The target is the plasmid stabilization system protein ParE from Parapedobacter.

Target sequence: MSLEIHYTPKAKKSLQFLHAFITEKFGKRPADKFIREAEKTILLLKEQPYLFKKSELGEHIRLGLISRYTSFLYEVTNTRIILHFFWDNRQEPFYD

Starting nanobody, numbered sequentially along its chain: EVQLVESGGGLVQAGGSLRLSCVASGIGANVNYMAWYRQPPGNERDWVATIILDNTLEADSVKGRFTVSRDNAKNTLYLQMNSLEPEDTATYYCWDIKKKIWGQGTLVTVSS

A model of the two together, with the target as the first chain:
């Protein structure tokens, strides 16, 4: 079962913001590494859509991690994995 | 201890608008990871909308009609409800996603 990956506009925008932020603070090489880690995680979701914990936000909403620094929300439908948005979780970690 | 208090509910005609507020108070209170739920009479509590920092997500049944927002200076979460329908009649609760705390609820009644 291989579902289609769909990035919402907010997912694209938030990922671009994170890349730009890391580039400015740490340089292009760490920012590009972040993107590769995100892509690797997303490819794993195609094979294991339920890898990450079910969230308390609703029946189909799940909370994923790219690293201990970046979280994202996604959902799994019958045909797609929908990526909603990404955020930096260091100032207030979601998982306490 | 963090407490959440909703307000702004009431009786409104179909097609009308209401804005709900949820104020977070107590040590460690914030509105960074919040959601709105509603419980229609005689039914289970349903998810309405989520806000995580500056990002929002709304349930399909309210998308385009309801808008969630927050004001960090006031530790306040908002739900702007437009184009209300009788099916929106429910007690509306705010929920702190991280701390797993419910507010007491505010009743919204939409008349035909």
């Amino acid at each position: 079962m291989s579902l289609e990956i769909h990035y919402t506009p907010k997912a694209k925008k938030s990922l671009q913001f994170l890349h730009a932020f890391i580039t400015e603070k740490f340089g292009k090489r760490p920012a590009d590494k972040f993107i590769r880690e995100a892509e690797k995680t997303i490819l794993l979701l195609k094979e294991q859509p339920y890898l990450f914990k079910k969230s308390e936000l609703g029946e189909h909403i799940r909370l994923g991690l790219i690293s201990r620094y970046t979280s994202f929300l996604y959902e799994v439908t019958n045909t797609r994995i929908i990526l909603h948005f990404f955020w930096d979780n260091r100032q207030e970690p979601f998982y306490d | 201890e963090v407490q959440l208090v909703e307000s702004g509910g009431g009786l409104v005609q179909a097609g009308g608008s209401l804005r709900l507020s949820c104020v977070a108070s107590g040590i460690g209170a914030n509105v960074n990871y919040m959601a709105w739920y509603r419980q229609p009479p005689g039914n289970e509590r349903d998810w309405v909308a989520t806000i995580i920092l500056d990002n929002t997500l709304e349930a399909d049944s309210v998308k385009g009609r309801f808008t969630v927002s927050r004001d960090n200076a006031k530790n306040t979460l908002y739900l702007q409800m437009n184009s209300l329908e009788p099916e929106d009649t429910a007690t509306y609760y705010c929920w702190d996603i991280k701390k797993k705390i419910w507010g007491q609820g505010t009743l919204v009644t939409v008349s035909s």

All structures and binding outcomes here are computed predictions, not measurements.

With tyrosine in place of Asn55, alanine in place of Thr56, glutamine in place of Leu57 and arginine in place of Lys100 in the binder, is the predicted complex more or less stable?

Result: About equally stable, so the starting design remains the parent. The pose shifts, and in CDR2, Tyr55 extends its packing from target Phe85 to Leu73 and His84, while Gln57 trades packing for a hydrogen bond to the target's Glu59 backbone. Ala56 loses the hydrogen bonds to target Lys10, and Arg100 in CDR3 loses the salt bridge to target Glu56. Gains and losses seem to cancel.

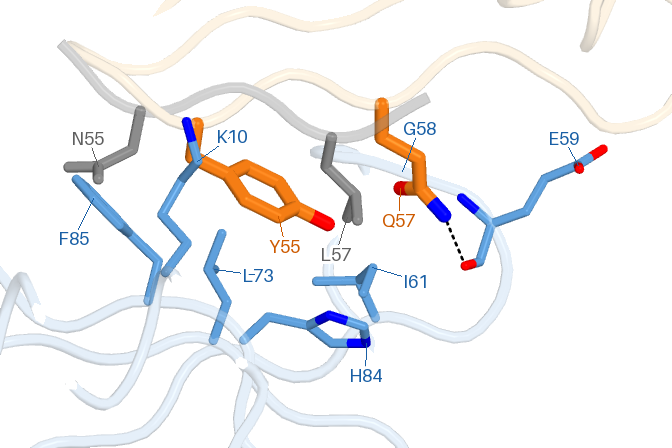
Tyrosine in place of Asn55 and glutamine in place of Leu57 near target Glu59, Leu73, His84 and Phe85, with old side chains gray, new ones orange and target residues blue. Throughout, dashed lines are the polar contacts of just the one model drawn; a bond that most other predictions lack is treated as absent in the text.

Should a design with phenylalanine in place of the binder's Leu53 be expected to bind worse than the parent?

Result: No, about the same, and the parent stays. Either side chain packs from CDR2 against target Trp87. New contacts elsewhere, including a salt bridge from binder Glu58 to target Lys10, bring no clear advantage.

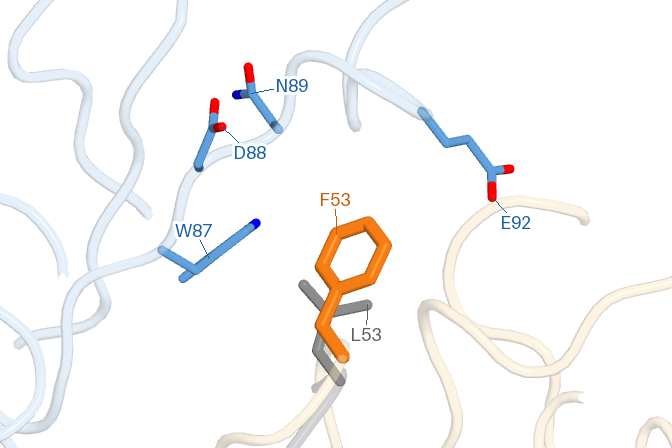
Phenylalanine in place of Leu53, with target Trp87, Asn89 and Glu92.

With phenylalanine in place of Leu53 and valine in place of Ile97 in the binder, does predicted binding go down?

Result: No, it goes up, and this design becomes the parent. Phe53 still lies against target Trp87. In CDR3, Ile97 touched only target Leu57, whereas Val97 also meets Glu56 and Phe94. Since Phe53 alone made no difference, the smaller valine probably supplies the gain in this setting.

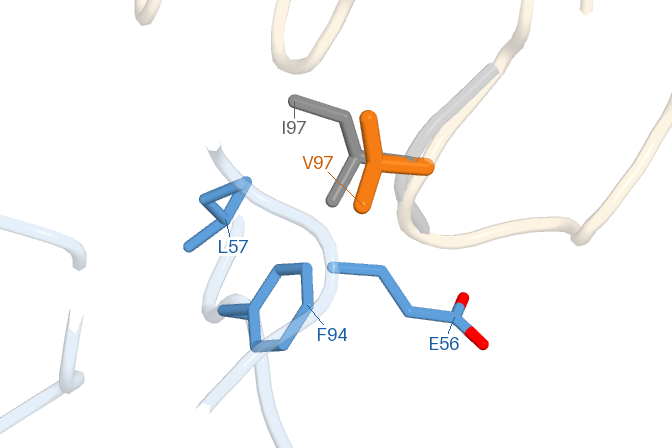
Valine in place of Ile97, with target Glu56, Leu57 and Phe94.

Do histidine in place of Asn30, phenylalanine in place of Ile52, valine in place of Thr56 and methionine in place of Val97 compromise the binder's predicted recognition of the target?

Result: Yes, severely, and the edits are dropped. No reliable pose emerges. In the parent, Asn30 in CDR1 and Thr56 hydrogen-bond to target Glu92 and Lys10 respectively, while Ile52 in CDR2 nestles against target Leu57, Leu73, Phe85 and Trp87. Valine lacks threonine's hydroxyl and a ring may crowd position 52, but no single edit can be blamed.

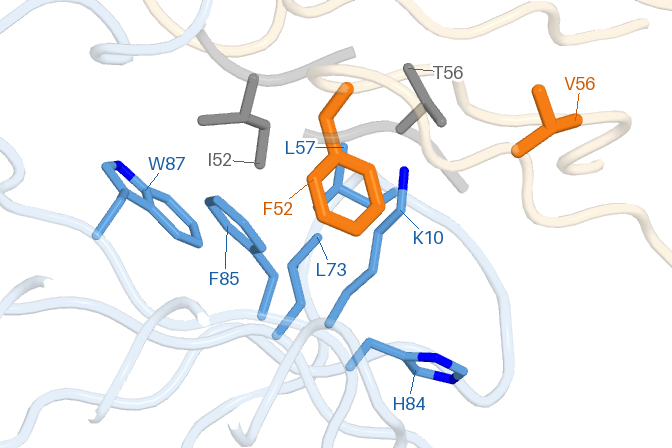
Phenylalanine in place of Ile52 and valine in place of Thr56, with target Lys10, Leu73, Phe85 and Trp87.

True or false: a binder with serine in place of Asn32 and tyrosine in place of Ile52 is predicted to outperform the parent.

Result: False, it falls far behind and is discarded. The model cannot place it with confidence. Serine may be too short for the hydrogen bond from Asn32 in CDR1 to target Glu92, or tyrosine too bulky for the hydrophobic patch under Ile52.

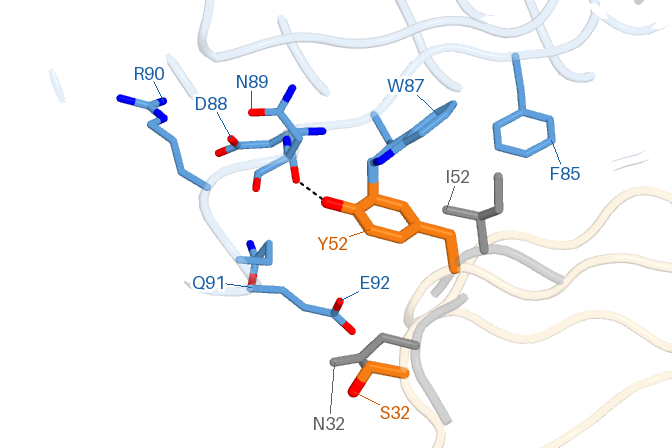
Tyrosine in place of Ile52 and serine in place of Asn32, with target Phe85, Trp87 and Glu92.

Do threonine in place of Asn55 and phenylalanine in place of Glu58, both in the binder's CDR2, improve or spoil predicted binding?

Result: They spoil it badly, and the parent stands. No dependable pose is found. Asn55 rested on target Phe85 and Glu58 only grazed Lys10, contacts too modest to explain so large a loss.

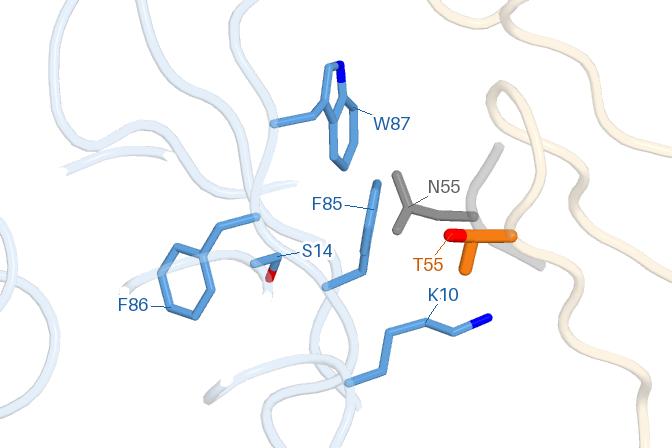
Threonine in place of Asn55, with target Lys10, Phe85 and Trp87.

If the binder has glutamine in place of Asp54 in CDR2, is the modelled complex more or less stable?

Result: More stable, making this the new parent. Aspartate had no lasting target contact, while the longer, neutral glutamine hydrogen-bonds to target Gln91. Contacts with target Glu92 also rearrange: binder Phe53, Arg70 and Asn72 engage it as Asn30, Asn32 and Tyr33 lose their hydrogen bonds to it. Removing a negative charge near that glutamate may help too.

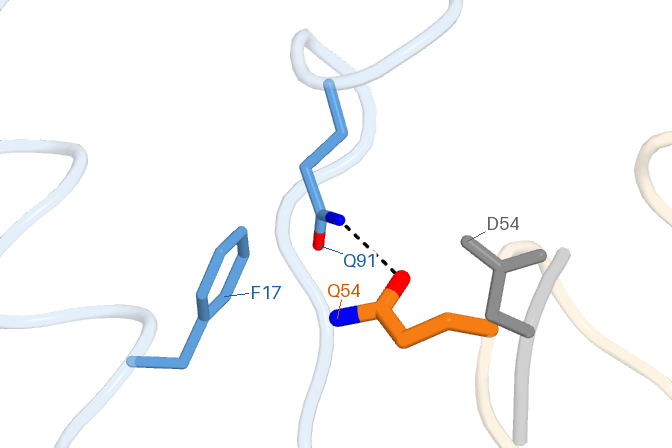
Glutamine in place of Asp54, with target Phe17 and Gln91.

Should a binder with glutamine in place of Asn32 and isoleucine in place of Val97 be expected to bind worse than the parent?

Result: Yes, worse, so it is set aside. Gln32 moves from target Glu92 to Pro93 and the Phe94 backbone, while Ile97 meets target Leu57 as valine did. The cost may lie elsewhere: binder Tyr33 leaves target Phe94, Thr50 loses its hydrogen bond to the target's Leu57 backbone, and Arg70 its salt bridge to Glu92.

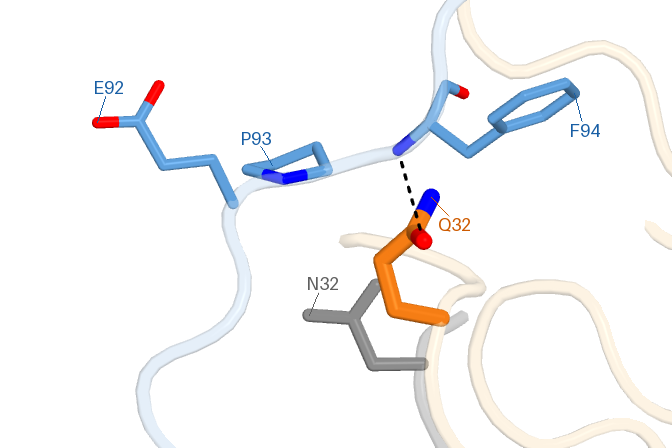
Glutamine in place of Asn32, with target Glu92, Pro93 and Phe94.

With valine in place of both Ile52 and Leu57, isoleucine in place of Val97 and arginine in place of Lys100 in the binder, does predicted binding go down?

Result: Yes, sharply, and the parent is kept. The pose becomes uncertain. The shorter valines may weaken the packing of Ile52 on target Phe85 and Trp87, and of binder Leu57 on target Ile61 and His84. Lys100's salt bridge is also at stake, so the cause is unresolved.

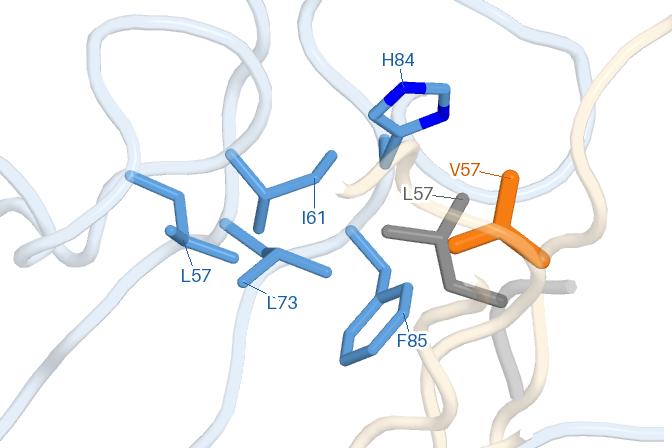
Valine in place of the binder's Leu57, with target Ile61, His84 and Phe85.

Does phenylalanine in place of both Asn30 and Ile52 compromise the binder's predicted recognition of the target?

Result: Yes, greatly, and neither edit is kept. No convincing pose is found. Asn30 only brushed target Phe94, whereas Ile52 sat against Phe85 and Trp87, making position 52 the likelier source of trouble.

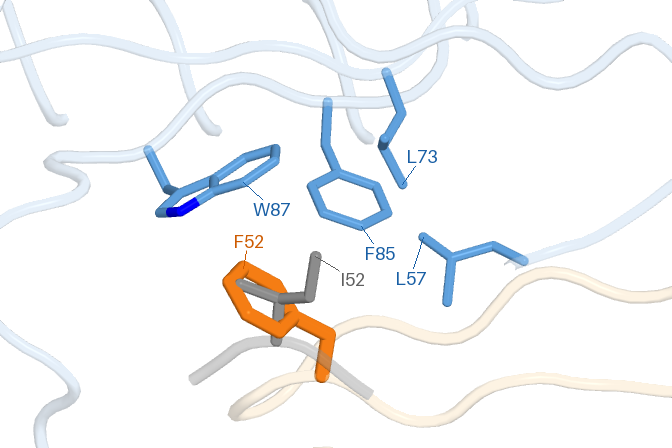
Phenylalanine in place of Ile52, with target Leu73, Phe85 and Trp87.

True or false: a binder with arginine in place of Gly28, valine in place of Ala29, glutamine in place of Asn32 and isoleucine in place of Val97 is predicted to outperform the parent.

Result: True, and it becomes the parent. In CDR1, Arg28 lies against target Tyr95, which glycine only skimmed, and Val29 touches it lightly. Binder Asn30 now packs on Tyr95 and hydrogen-bonds to it and Glu92. Gln32 moves to target Pro93, and Ile97 keeps the contact with target Leu57. Those last two edits hurt as a pair, so the gain probably comes from positions 28 and 29.

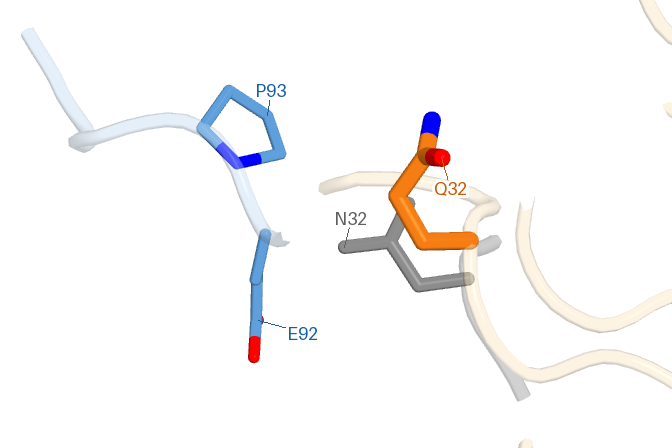
Glutamine in place of Asn32, with target Glu92 and Pro93.

Do serine in place of Asn30 and lysine in place of Glu58 in the binder improve or spoil predicted binding?

Result: They spoil it badly and are dropped. The pose shifts, and Ser30 only grazes target Pro93, giving up asparagine's hydrogen bonds to Glu92 and Tyr95. Lys58 loses glutamate's salt bridge to target Lys10 and may repel that residue. Either edit could be responsible.

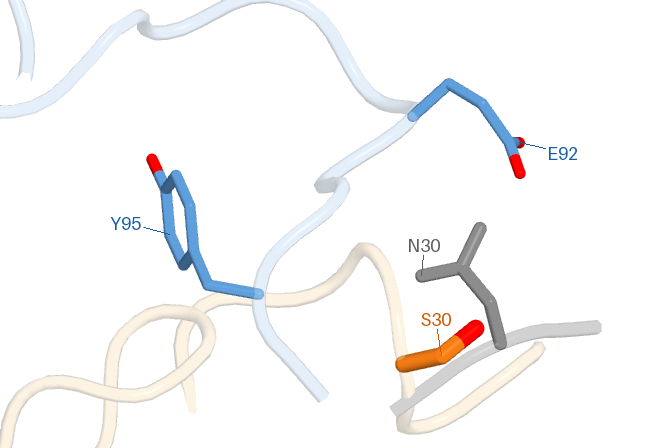
Serine in place of Asn30, with target Glu92 and Tyr95.

If the binder has glycine in place of Phe53, is the modelled complex more or less stable?

Result: Much less stable, so Phe53 stays. Its ring covered target Trp87, Asn89, Gln91 and Glu92, and glycine holds none of them. Binder Asn30 and Gln32 also slip off target Tyr95 and Pro93, suggesting that bulk here supports the neighbouring loop.

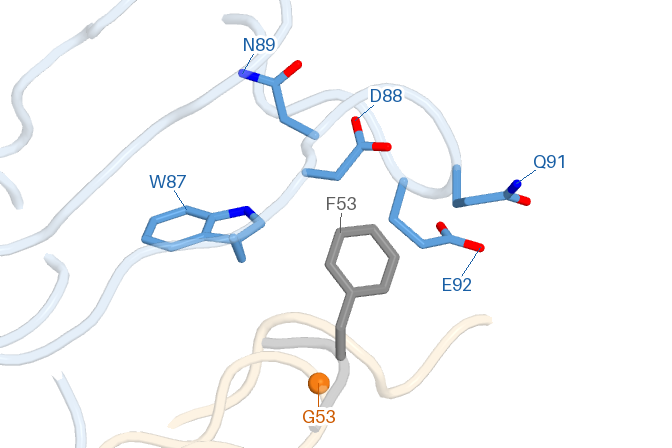
Glycine in place of Phe53, with target Trp87, Asn89, Gln91 and Glu92.

Should a binder with glycine in place of Thr50 be expected to bind worse than the parent?

Result: Yes, far worse, so Thr50 stays. No trustworthy pose remains. This CDR2 threonine packed against target Leu57, and glycine may leave a cavity there or loosen the binder's own strand.

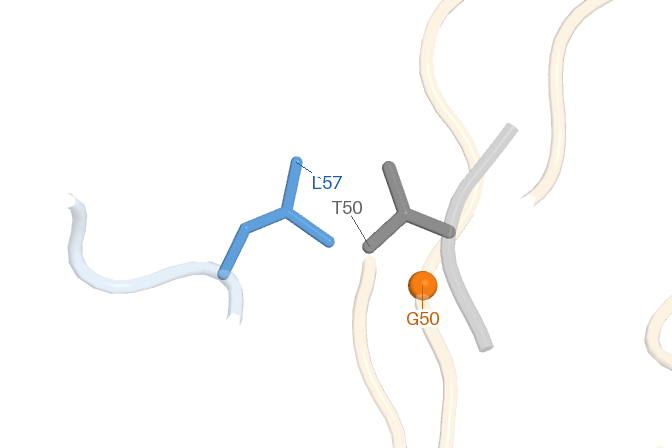
Glycine in place of Thr50, with target Leu57.

With glutamine in place of Arg28, valine in place of Ile52, tyrosine in place of Phe53 and alanine in place of Asn55 in the binder, does predicted binding go down?

Result: Yes, steeply, and the parent stands. The design has no well-defined pose. The edits touch the residues holding target Tyr95, Phe85 and Trp87, and alanine cannot make the side-chain hydrogen bond that Asn55 offers the target's Phe86 backbone. Their effects cannot be separated.

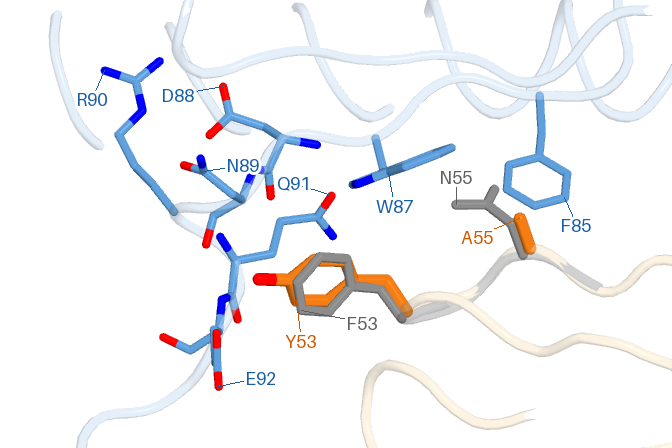
Tyrosine in place of Phe53 and alanine in place of Asn55, laid onto the parent's pose, with target Phe85, Trp87 and Gln91.

Do alanine in place of Val29 and leucine in place of Phe53 compromise the binder's predicted recognition of the target?

Result: Yes, and both are dropped. Leu53 keeps target Trp87 and Gln91 but misses Asn89 and Glu92, while Ala29 loses a faint contact with Tyr95. Binder Asn30 loses its hydrogen bonds, and Gln54 leaves target Phe17. The ring may matter more than it did at the start, though the alanine could share the blame.

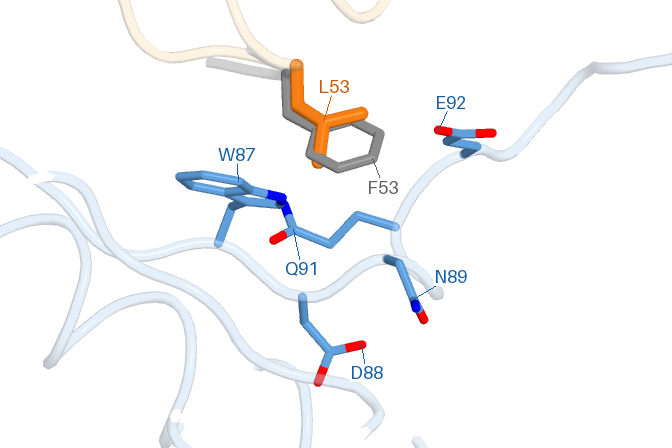
Leucine in place of Phe53, with target Trp87, Asn89, Gln91 and Glu92.

True or false: a binder with glycine in place of Arg28 is predicted to outperform the parent.

Result: False, it underperforms, so Arg28 stays. The packing on target Tyr95 disappears, as does binder Asn30's hold on Glu92 and Tyr95. Arginine appears both to supply a contact and to steady CDR1.

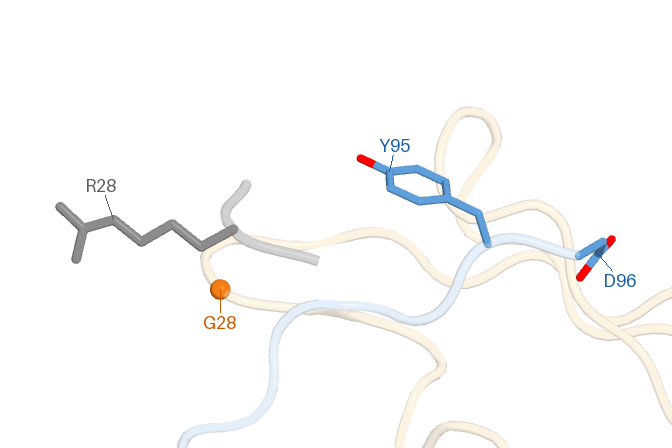
Glycine in place of Arg28, with target Tyr95 and Asp96.

Does phenylalanine in place of the binder's Ile52 improve or spoil predicted binding?

Result: It spoils it badly, and Ile52 stays. This edit alone leaves no credible pose. Isoleucine fits against target Phe85 and Trp87, where a rigid ring probably lacks room.

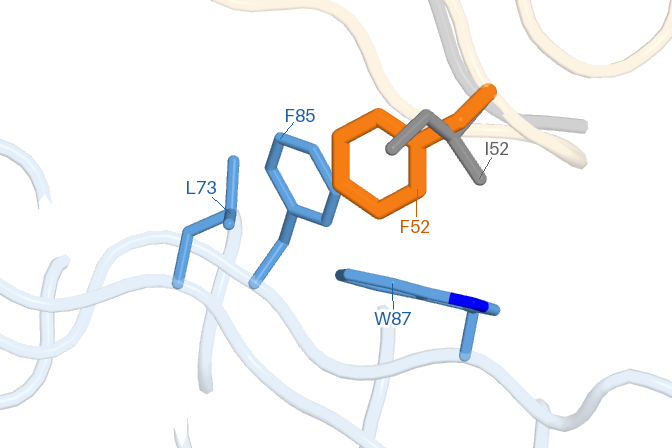
Phenylalanine in place of Ile52, laid onto the parent's pose, with target Leu73, Phe85 and Trp87.

The best design overall differs from the start by Arg28, Val29, Gln32, Phe53 and Gln54, with position 97 back to isoleucine. It is predicted to bind far better, with a confidently modelled interface.

Final sequence: EVQLVESGGGLVQAGGSLRLSCVASGIRVNVQYMAWYRQPPGNERDWVATIIFQNTLEADSVKGRFTVSRDNAKNTLYLQMNSLEPEDTATYYCWDIKKKIWGQGTLVTVSS

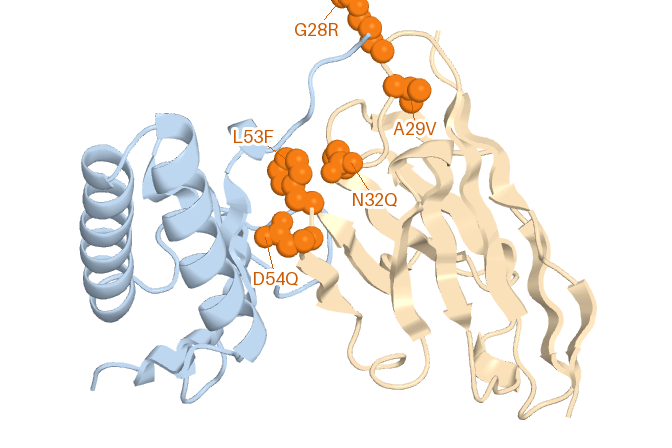
The whole final complex, with the target pale blue, the binder pale orange and side chains that differ from the start as orange spheres.

For this target, the predictions favor a closely fitted CDR2 over the strand bearing Phe85 and Trp87: isoleucine at binder position 52, a large hydrophobic side chain such as phenylalanine at 53, and glutamine at 54 to reach target Gln91. In CDR1, they favor arginine at 28 and asparagine at 30 to hold the target's Glu92 to Tyr95 loop. Binder Thr50, Trp47 and Ile97 surround target Leu57. The best design also pairs binder Glu58, Lys98 and Lys100 with target Lys10, Glu92 and Glu56 respectively, though none of these salt bridges is tested alone.

The predictions argue against glycine at binder positions 28, 50 and 53, and against phenylalanine at 52. Tyrosine or valine at 52 and lysine at 58 also look risky, but appear only alongside other edits.